User: The target is the bacterial Restriction system protein Mrr-like N-terminal domain-containing protein.

Target sequence: MSKPDQIEVENVNHPDRRHNVDATKYQAVRKTLLEILPAKSPGLTQKQVQEQIKAKLPDELFPGGAKSGWWAKTVQLDLEAKSIIVRERTTPLRWYRS

Starting antibody Fv: VH: QVQLVQSGAEVKKPGSSVKVSCKASGGTSSNYSISWVRQAPGQGLEWMGWISITRGKTNYAQKFQGRVIITADESSNTAYMELNSLKSEDTAVYYCAKKGEYNPGEYYSGNDSALAIWGQGTMVTVSS VL: DIVLTQTPLSLPVSLGDQASISCRSSQSIDEDDDDLAIHWYLQKPGQSPKLLIYKISNRFSGVPDRFSGSGSGTDFTLKISRVEAEDLGVYFCSQNLEKAKYTFGAGTKLELK

In silico complex, binder last:
């Protein structure tokens, strides 16, 4: 019996918690997320991130963009916990690469 | 269902310290944090800090930084709150509390950011 | 620092009345916020606080449907459609903060006239 490849992710909102996700999907989303986010303020809104992620993720990993919103948020929370991306407390909220 | 059971009431003199325990029992997960909240008689609730039981990481409210020490013993699922240099205004009921179940599928509507489970409270009286 | 302002501080009622309690946050809560939210607790005399409503409008397990929460931006409301004797006590709004911190409003005492 074999286990699928997994990676442990953090959540900046729950520094005491971690969980495992599919590593191949995580890496695809991470790459795309870092490509779309600006290197400086102003960042992208959550809506902009989700629209751009859905448009750019490989269809073989995310058929029809399925669950792309959940994956975008999962990877955002992990990268924010690792200080790779930063949240701007604007209205609406925005994120950019630090 | 997780229960939080705290140590008994204490009477302390000014300048001394108190250490209150909070034991978690029941439930399905040991990977969680404990917050401490106090309430002076007739007053509101005041968050003091939290600890991750499994990771030992702490975060303190600025008002208590330097006076409060929150620790944990993972093997017994017990958290401790020690408050030093006690003053009469530290007379309060001290509660431990825990967040709701972490649900990574519900980033917007889950109860994992609210304090869902509370201990019974520990009265600490500071008087000469 | 985030401040929660509850009004009224005391709310005298008769059983069967509708009650409405306000919580105003000094920081606007974005609808896309995945962390910051308003929660409501009831503390009956001599008891620990109990969670009623989490993340603005979600009833915690076992909370009767006469309790409802609403609001957006800076203004949030807890409503009780028909007050029962078991509903008497002090209601606290709370806001979780970044890095798992918390703040509480001063409380609203729901009491009989």
């Amino acid at each position: 019996m074999s286990k699928p490849d997994q990676i442990e992710v953090e959540n900046v909102n729950h520094p005491d918690r971690r969980h495992n996700v599919d590593a191949t999907k995580y890496q695809a989303v991470r790459k795309t997320l870092l490509e779309i986010l600006p290197a400086k303020s102003p960042g992208l809104t959550q809506k902009q991130v989700q629209e751009q992620i859905k448009a750019k993720l490989p269809d073989e990993l995310f058929p029809g963009g399925a669950k792309s919103g959940w994956w975008a948020k999962t990877v955002q929370l992990d990268l924010e916990a690792k200080s790779i991306i930063v949240r701007e407390r604007t209205t609406p909220l925005r994120w950019y690469r630090s | 269902q997780v229960q939080l059971v705290q140590s008994g009431a204490e009477v302390k003199k000014p300048g001394s310290s108190v250490k209150v325990s909070c034991k978690a029992s029941g439930g399905t997960s040991s990977n969680y944090s404990i917050s401490w909240v106090r309430q002076a008689p007739g007053q509101g609730l005041e968050w003091m800090g939290w600890i991750s039981i499994t990771r030992g990481k702490t975060n303190y409210a600025q008002k208590f930084q330097g006076r409060v020490i929150i620790t944990a013993d993972e093997s017994s699922n017990t958290a401790y709150m020690e408050l030093n240099s006690l003053k009469s205004e530290d007379t309060a009921v001290y509660y431990c509390a825990k967040k709701g179940e972490y649900n990574p599928g519900e980033y917007y509507s889950g109860n994992d950011s609210a304090l869902a489970i509370w201990g019974q409270g520990t009265m600490v009286t500071v008087s000469s | 620092d985030i401040v929660l302002t509850q009004t009224p501080l005391s709310l005298p009622v008769s059983l069967g009345d509708q009650a409405s309690i306000s919580c105003r946050s000094s920081q606007s809560i974005d609808e896309d916020d995945d962390d910051l939210a308003i929660h409501w607790y009831l503390q009956k005399p001599g008891q620990s606080p109990k969670l009623l409503i989490y993340k603005i409008s979600n009833r915690f397990s076992g909370v009767p449907d006469r309790f409802s929460g609403s609001g957006s931006g800076t203004d949030f409301t807890l409503k009780i459609s028909r007050v029962e004797a078991e509903d008497l006590g002090v209601y606290f709004c709370s806001q979780n903060l970044e890095k798992a911190k918390y703040t509480f409003g001063a409380g609203t005492k729901l009491e009989l006239k």

Advisor: Every structure and binding change discussed here is a computational prediction, not an experimental observation.

User: Numbering each chain sequentially, the first candidate changes VH Lys99 to Ser in CDR-H3 and VL Asp34 to Asn in CDR-L1. What happens?

Advisor: The pair is predicted to weaken binding. VH Lys99 only grazes the target, but VL Asp34 hydrogen-bonds to target Asn13 and forms salt bridges with Lys73 and Arg87, which neutral Asn cannot do. The candidate has no reliable modelled pose, and neither edit can be singled out.

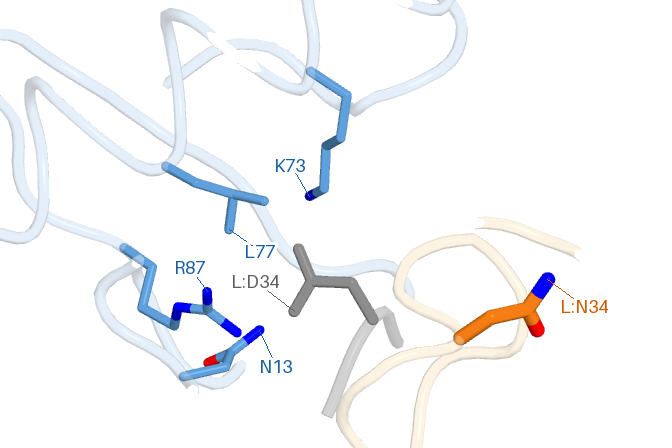
VL Asp34 to Asn near Asn13, Lys73 and Arg87, with the old side chain gray, the new one orange and target residues blue. The close-ups each come from a single predicted structure, whose polar contacts are dashed; the text counts only contacts that most of the models share.

User: What about VH Asp112 to Glu, in CDR-H3?

Advisor: It scores below the starting design. Asp112 rests against target His14 and hydrogen-bonds to it. Glu keeps the charge but is one carbon longer, so it may fit poorly, though its pose is too uncertain to tell.

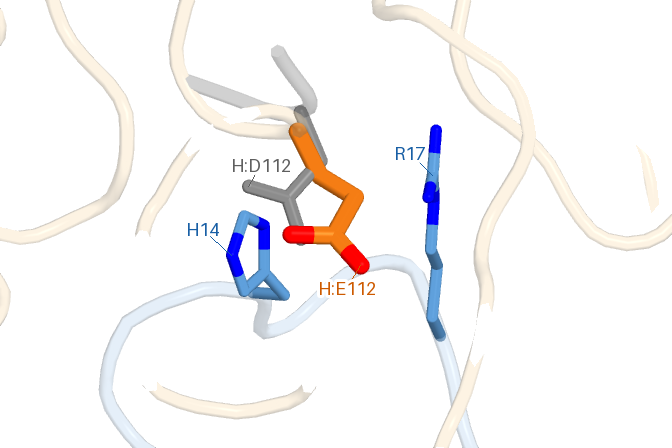
VH Asp112 to Glu, with target His14 and Arg17.

User: And VH Asn31 to Ser, in CDR-H1?

Advisor: Predicted affinity increases, and this becomes the working design. Asn only skims the target loop from Asp16 to Arg18, whereas Ser hydrogen-bonds to the Asp16 backbone and lies against Arg17. The shorter polar side chain probably lets it settle closer.

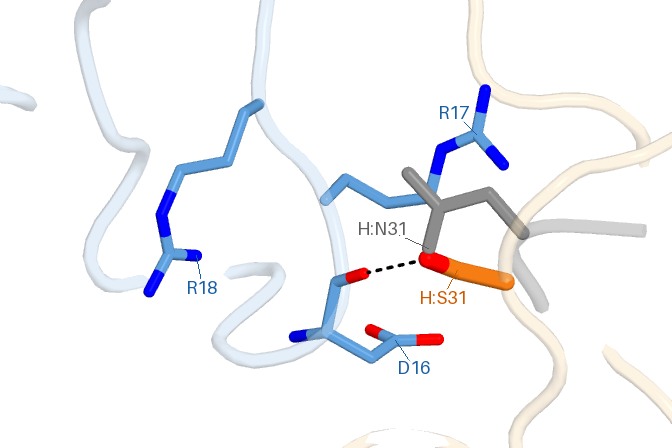
VH Asn31 to Ser, with target Asp16, Arg17 and Arg18.

User: How does VL Leu97 to Tyr, in CDR-L3, fare?

Advisor: It is predicted to be harmful. Leu97 has no lasting contact with the target, and the Tyr version cannot be placed reliably, so contacts offer no explanation.

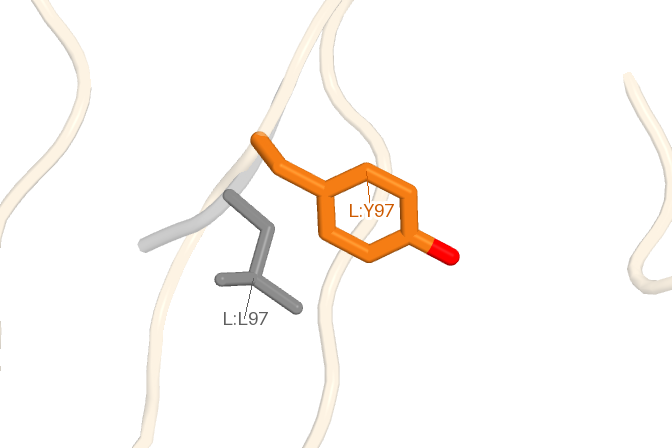
VL Leu97 to Tyr, with no target residue close enough to draw.

User: Suppose VL Phe60 goes to Glu in CDR-L2, and VL Ala100 to Met in CDR-L3?

Advisor: Together they are predicted to stabilize the complex, and both join the working design. Position 60 stays off the target. Ala100 makes no steady contact either, but the long, flexible Met reaches target His14, Pro15 and Asp16, while VH Asp112 loses its hydrogen bond to His14. The added packing is a plausible cause, although Met is not tested alone.

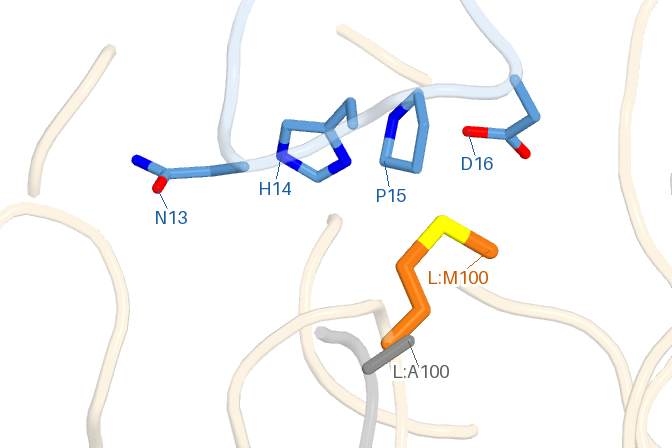
VL Ala100 to Met, with target Asn13, His14, Pro15 and Asp16.

User: What does VH Tyr108 to Phe do in CDR-H3?

Advisor: It is predicted to be harmless, with no gain to carry forward. Tyr brushes target Gln46 and Lys73, and Phe brushes only Lys73, so the hydroxyl seems to matter little.

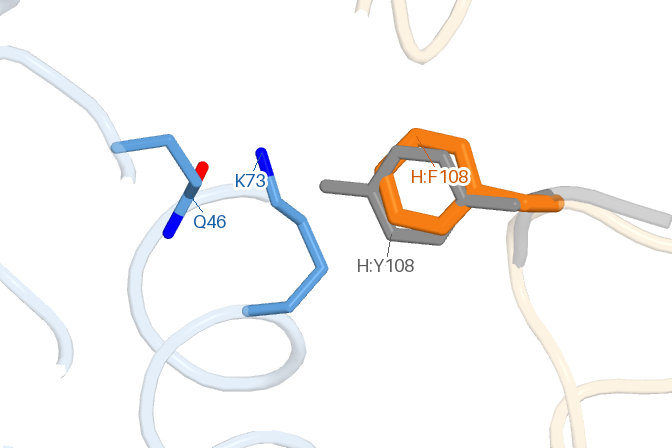
VH Tyr108 to Phe, with target Gln46 and Lys73.

User: And VH Tyr32 to Ile in CDR-H1, with VH Tyr108 to Gly and, in CDR-L3, VL Lys101 to Gln?

Advisor: This scores level with the working design, which stays. Both tyrosines give up only faint contacts, and Gln101 just reaches target Arg89. Elsewhere, VL Asp34 loses its hydrogen bond to target Asn13 while VL Asp33 gains a salt bridge with Lys73, so losses and gains may cancel.

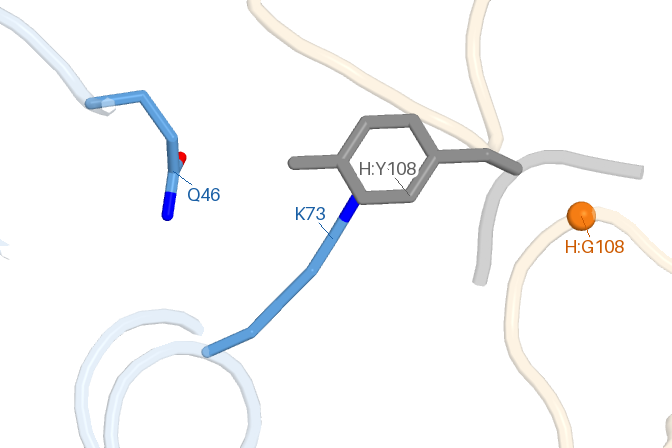
VH Tyr108 to Gly, with target Gln46 and Lys73.

User: What if VH Tyr102 goes to Phe in CDR-H3, VL Leu36 to Phe in CDR-L1, and VL Glu60 to Ala?

Advisor: Predicted affinity decreases. Tyr102 hydrogen-bonds to target Asn11 and His19. Phe, lacking the hydroxyl, loses both bonds and the contact with His14, though it lies against Arg17 and His19. VL position 36 also loses its contact with target Arg89, while position 60 stays clear. Either loss could contribute.

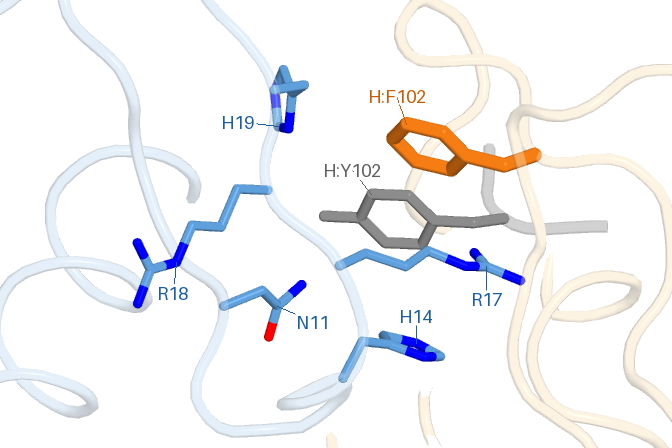
VH Tyr102 to Phe, with target Asn11, His14, Arg17 and His19.

User: How about VL Asp34 to Glu by itself?

Advisor: It is predicted to destabilize the complex. Despite its matching charge, Glu holds none of Asp's contacts with target Asn13, Lys73 and Arg87, although VL Asp33 takes over those with Asn13 and Lys73. The longer side chain apparently cannot present its acid group in the same place.

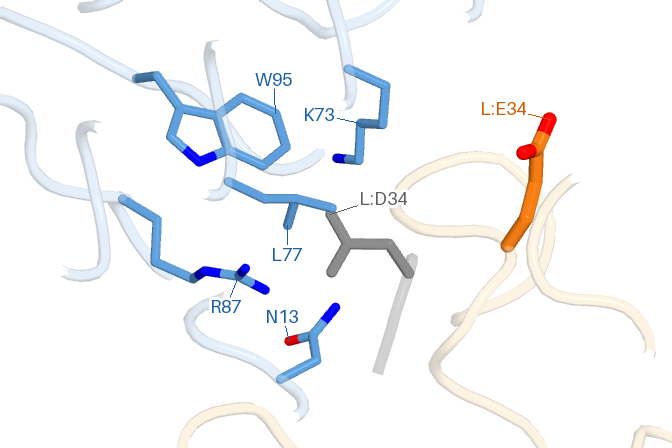
VL Asp34 to Glu, with target Asn13, Lys73 and Arg87.

User: And VL Asp30 to Met, also in CDR-L1?

Advisor: That is predicted to weaken binding. Asp30 sits against target Pro92 and Leu93 and hydrogen-bonds to the Leu93 backbone. Met touches Thr91 and Leu93 but drops that bond, which suggests this loop favors a polar partner over extra hydrophobic bulk.

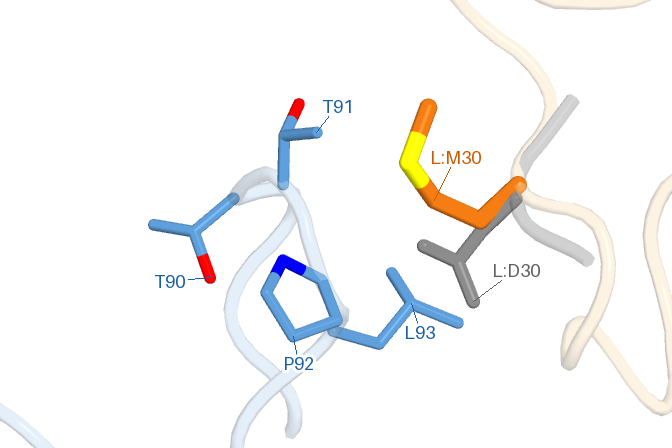
VL Asp30 to Met, with target Thr91, Pro92 and Leu93.

User: What happens with VL Asp34 to Trp?

Advisor: Predicted affinity is about unchanged, so Asp stays. Trp gives up the hydrogen bonds and salt bridges but lies against Lys73 and Leu77 on the target helix. Its broad ring may repay the lost polar contacts, so charge is not the only workable option here.

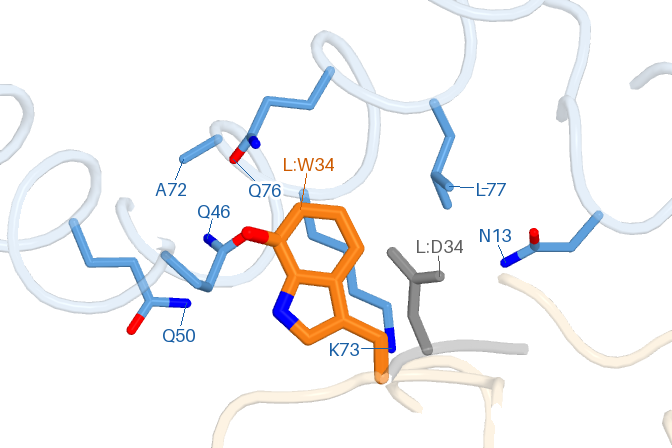
VL Asp34 to Trp, with target Asn13, Lys73 and Leu77.

User: What about VH Ser52 to Ile, in CDR-H2, with VL Leu97 to Tyr?

Advisor: The pair scores below the working design. Ile52 nestles against target Pro15 and Asp16, where Ser hardly reaches, and Tyr97 stays off the target. However, VH Tyr102 loses target Asn11 and His14, and VH Pro104 loses His19. Tyr97 is the likelier cause, since it is also predicted to be harmful alone.

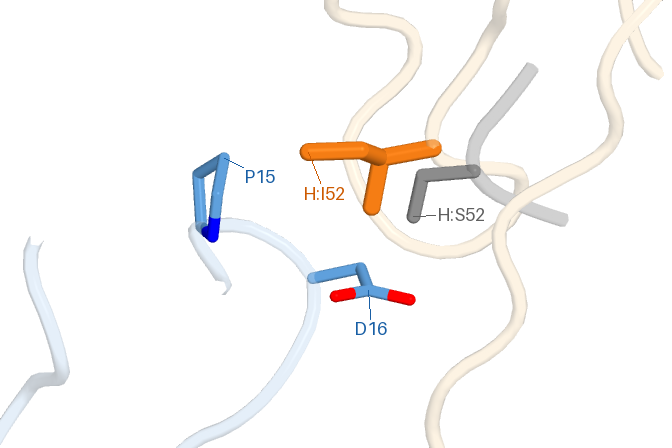
VH Ser52 to Ile, with target Pro15 and Asp16.

User: And VH Lys99 to Glu, VH Tyr108 to Asp and VL Met100 to Ala?

Advisor: Predicted affinity falls sharply. In the working design, Lys99 now hydrogen-bonds to target His14 and forms a salt bridge with Asp16. Glu would bring a like charge to that acid, and Ala is too short to replace Met's packing on the same loop. Tyr108 has only faint contacts to lose. With no trustworthy pose and three edits, these reasons remain inferences.

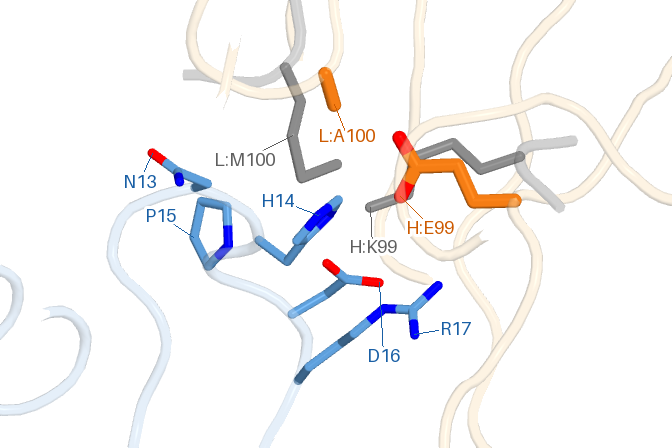
VH Lys99 to Glu and VL Met100 to Ala, with target His14, Pro15 and Asp16.

User: How do VH Tyr32 to Ile, VH Ser52 to Ile and, in CDR-H3, VH Glu106 to Lys do together?

Advisor: They are predicted to strengthen binding, and all three enter the working design. Ile32 lies against target Asp16 and Arg17, and Ile52 against Pro15 and Asp16, replacing glancing contacts. VH Trp50 loses Pro15, and position 106 stays off the target. Branched hydrophobic side chains may hug this loop better, but each Ile also appears in an earlier candidate with no gain, so the credit belongs to the combination.

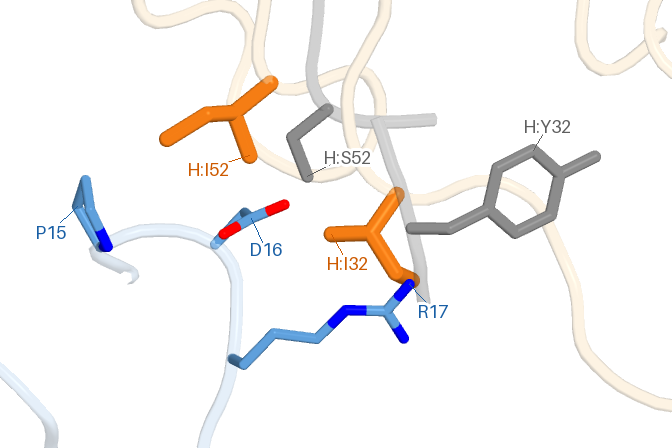
VH Ser52 to Ile and VH Tyr32 to Ile, with target Pro15, Asp16 and Arg17.

User: What if VH Ile52 goes to Ser and VH Arg55 to Tyr, both in CDR-H2, with VL Met100 to Gln?

Advisor: The set is predicted to be harmful. Tyr55 removes a positive charge near target Arg18 and touches Asp16. But Ser52 gives up Ile's packing, and Gln100 keeps only Pro15 where Met also meets Asp16. Thinner nonpolar cover of this loop may outweigh any relief from repulsion.

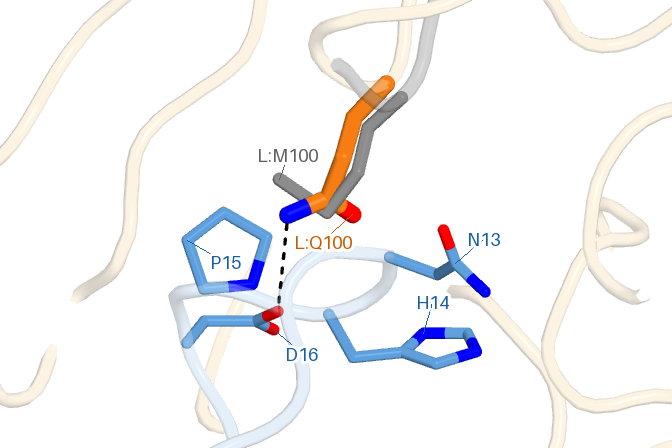
VL Met100 to Gln, with target Pro15 and Asp16.

User: And VH Arg55 to Met with VH Tyr107 to Asp, in CDR-H3?

Advisor: They are predicted to destabilize the complex severely. Tyr107 lies across target Trp70, Lys73, Thr74 and Leu77 and hydrogen-bonds to Thr74. Small, charged Asp keeps none of this, Met55 only grazes target Pro15 and Arg18, and the pose shifts. Losing the ring is the likelier cause, though it is not isolated.

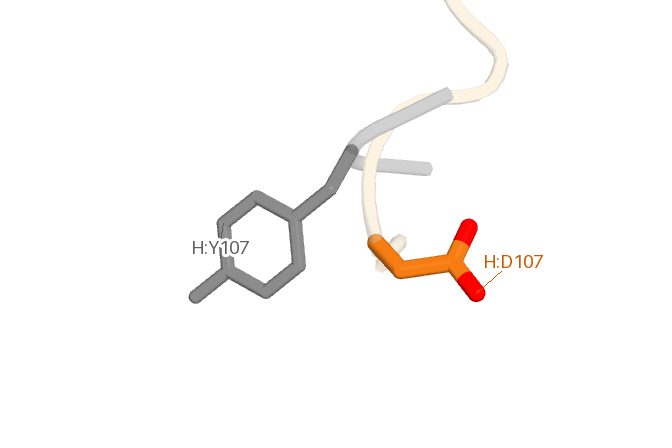
VH Tyr107 to Asp, with the old binder laid onto the new pose and no target residue close enough to draw.

User: How about VH Ser33 to Ala in CDR-H1, VH Pro104 to Leu in CDR-H3, and VL Asp34 to Val?

Advisor: This scores far below the working design. Ala33 still touches target Asp16 but lacks Ser's hydroxyl to bond with it. Leu104 loses Pro's contact with target His19 and its backbone hydrogen bond to Trp70, perhaps because rigid Pro shapes the loop. Val34 makes no steady contact. The pose shifts, and the blame cannot be divided.

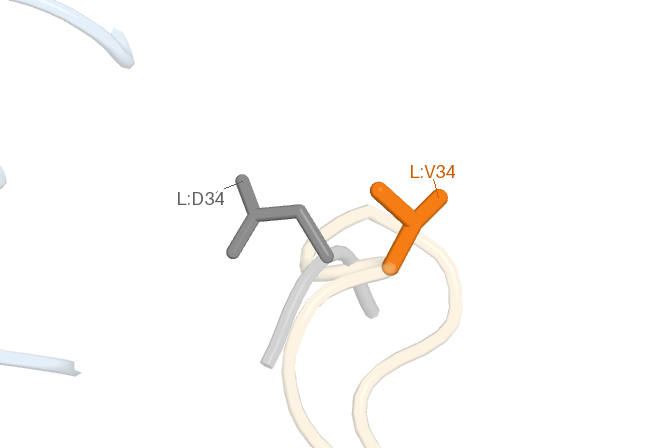
VL Asp34 to Val, with the old binder laid onto the new pose and no target residue close enough to draw.

User: And VH Tyr107 to Gln, VL Asp34 to Leu and VL Leu36 to Phe?

Advisor: These are predicted to weaken binding greatly. Gln107 only skims target Trp70, Leu34 trades Asp's polar network for contact with target Gln46 and Gln50, and Phe36 moves from target Arg89 to Leu93. In the shifted pose, VH Tyr102 also loses target Asn11 and His14. Disturbing both neighbors of the Lys73 helix at once probably loosens the whole fit.

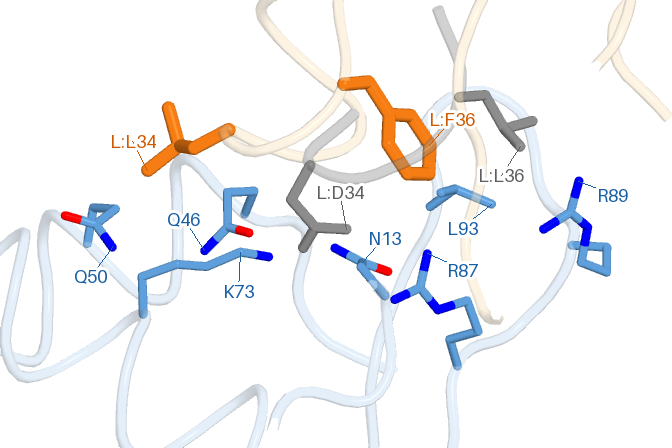
VL Asp34 to Leu and VL Leu36 to Phe, with target Gln46, Gln50, Lys73, Arg89 and Leu93.

User: Which design is best overall, and what does this target want?

Advisor: The best is the working design with VH Ser31, Ile32, Ile52 and Lys106, plus VL Glu60 and Met100. It scores far above the start, with moderate confidence in its predicted interface.

Final sequence: VH: QVQLVQSGAEVKKPGSSVKVSCKASGGTSSSISISWVRQAPGQGLEWMGWIIITRGKTNYAQKFQGRVIITADESSNTAYMELNSLKSEDTAVYYCAKKGEYNPGKYYSGNDSALAIWGQGTMVTVSS VL: DIVLTQTPLSLPVSLGDQASISCRSSQSIDEDDDDLAIHWYLQKPGQSPKLLIYKISNRESGVPDRFSGSGSGTDFTLKISRVEAEDLGVYFCSQNLEKMKYTFGAGTKLELK

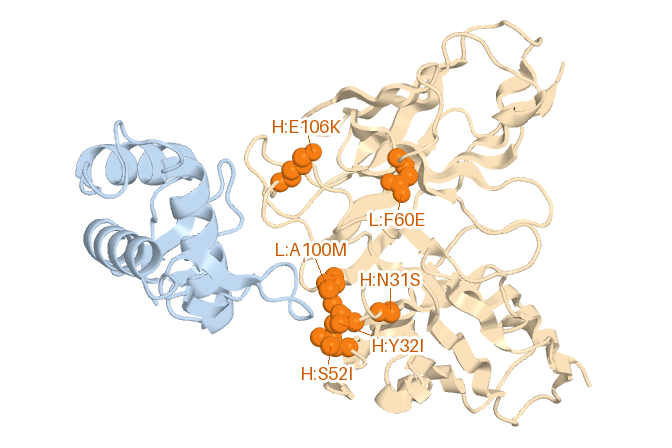
The whole final complex, with the target pale blue, the binder pale orange and side chains that differ from the start as orange spheres.

Around the target's loop from Asn11 to Arg18, the predictions favor nonpolar packing from VH Ile32, VH Ile52 and VL Met100, alongside small Ser at VH 31. They also favor keeping its polar partners: VH Ser33 and Lys99 for Asp16, the VH Tyr102 hydroxyl for Asn11 and nearby His19, and short VH Asp112 beside His14. On the target's Trp70 helix, they favor the ring of VH Tyr107, with VH Pro104 nearby.

Toward target Lys73, Arg87 and Arg89, they favor the acids VL Asp33, Asp34 and Glu98, with VL Asp30 bonding to the Leu93 backbone. Trp is tolerated at VL 34, as is Phe at VH 108. The predictions argue against lengthening VH Asp112 or VL Asp34 to Glu, and against Met at VL 30 or Tyr at VL 97. On the evidence of combined edits only, they also disfavor an acid at VH 99 and replacing the VH 107 ring with a smaller polar side chain.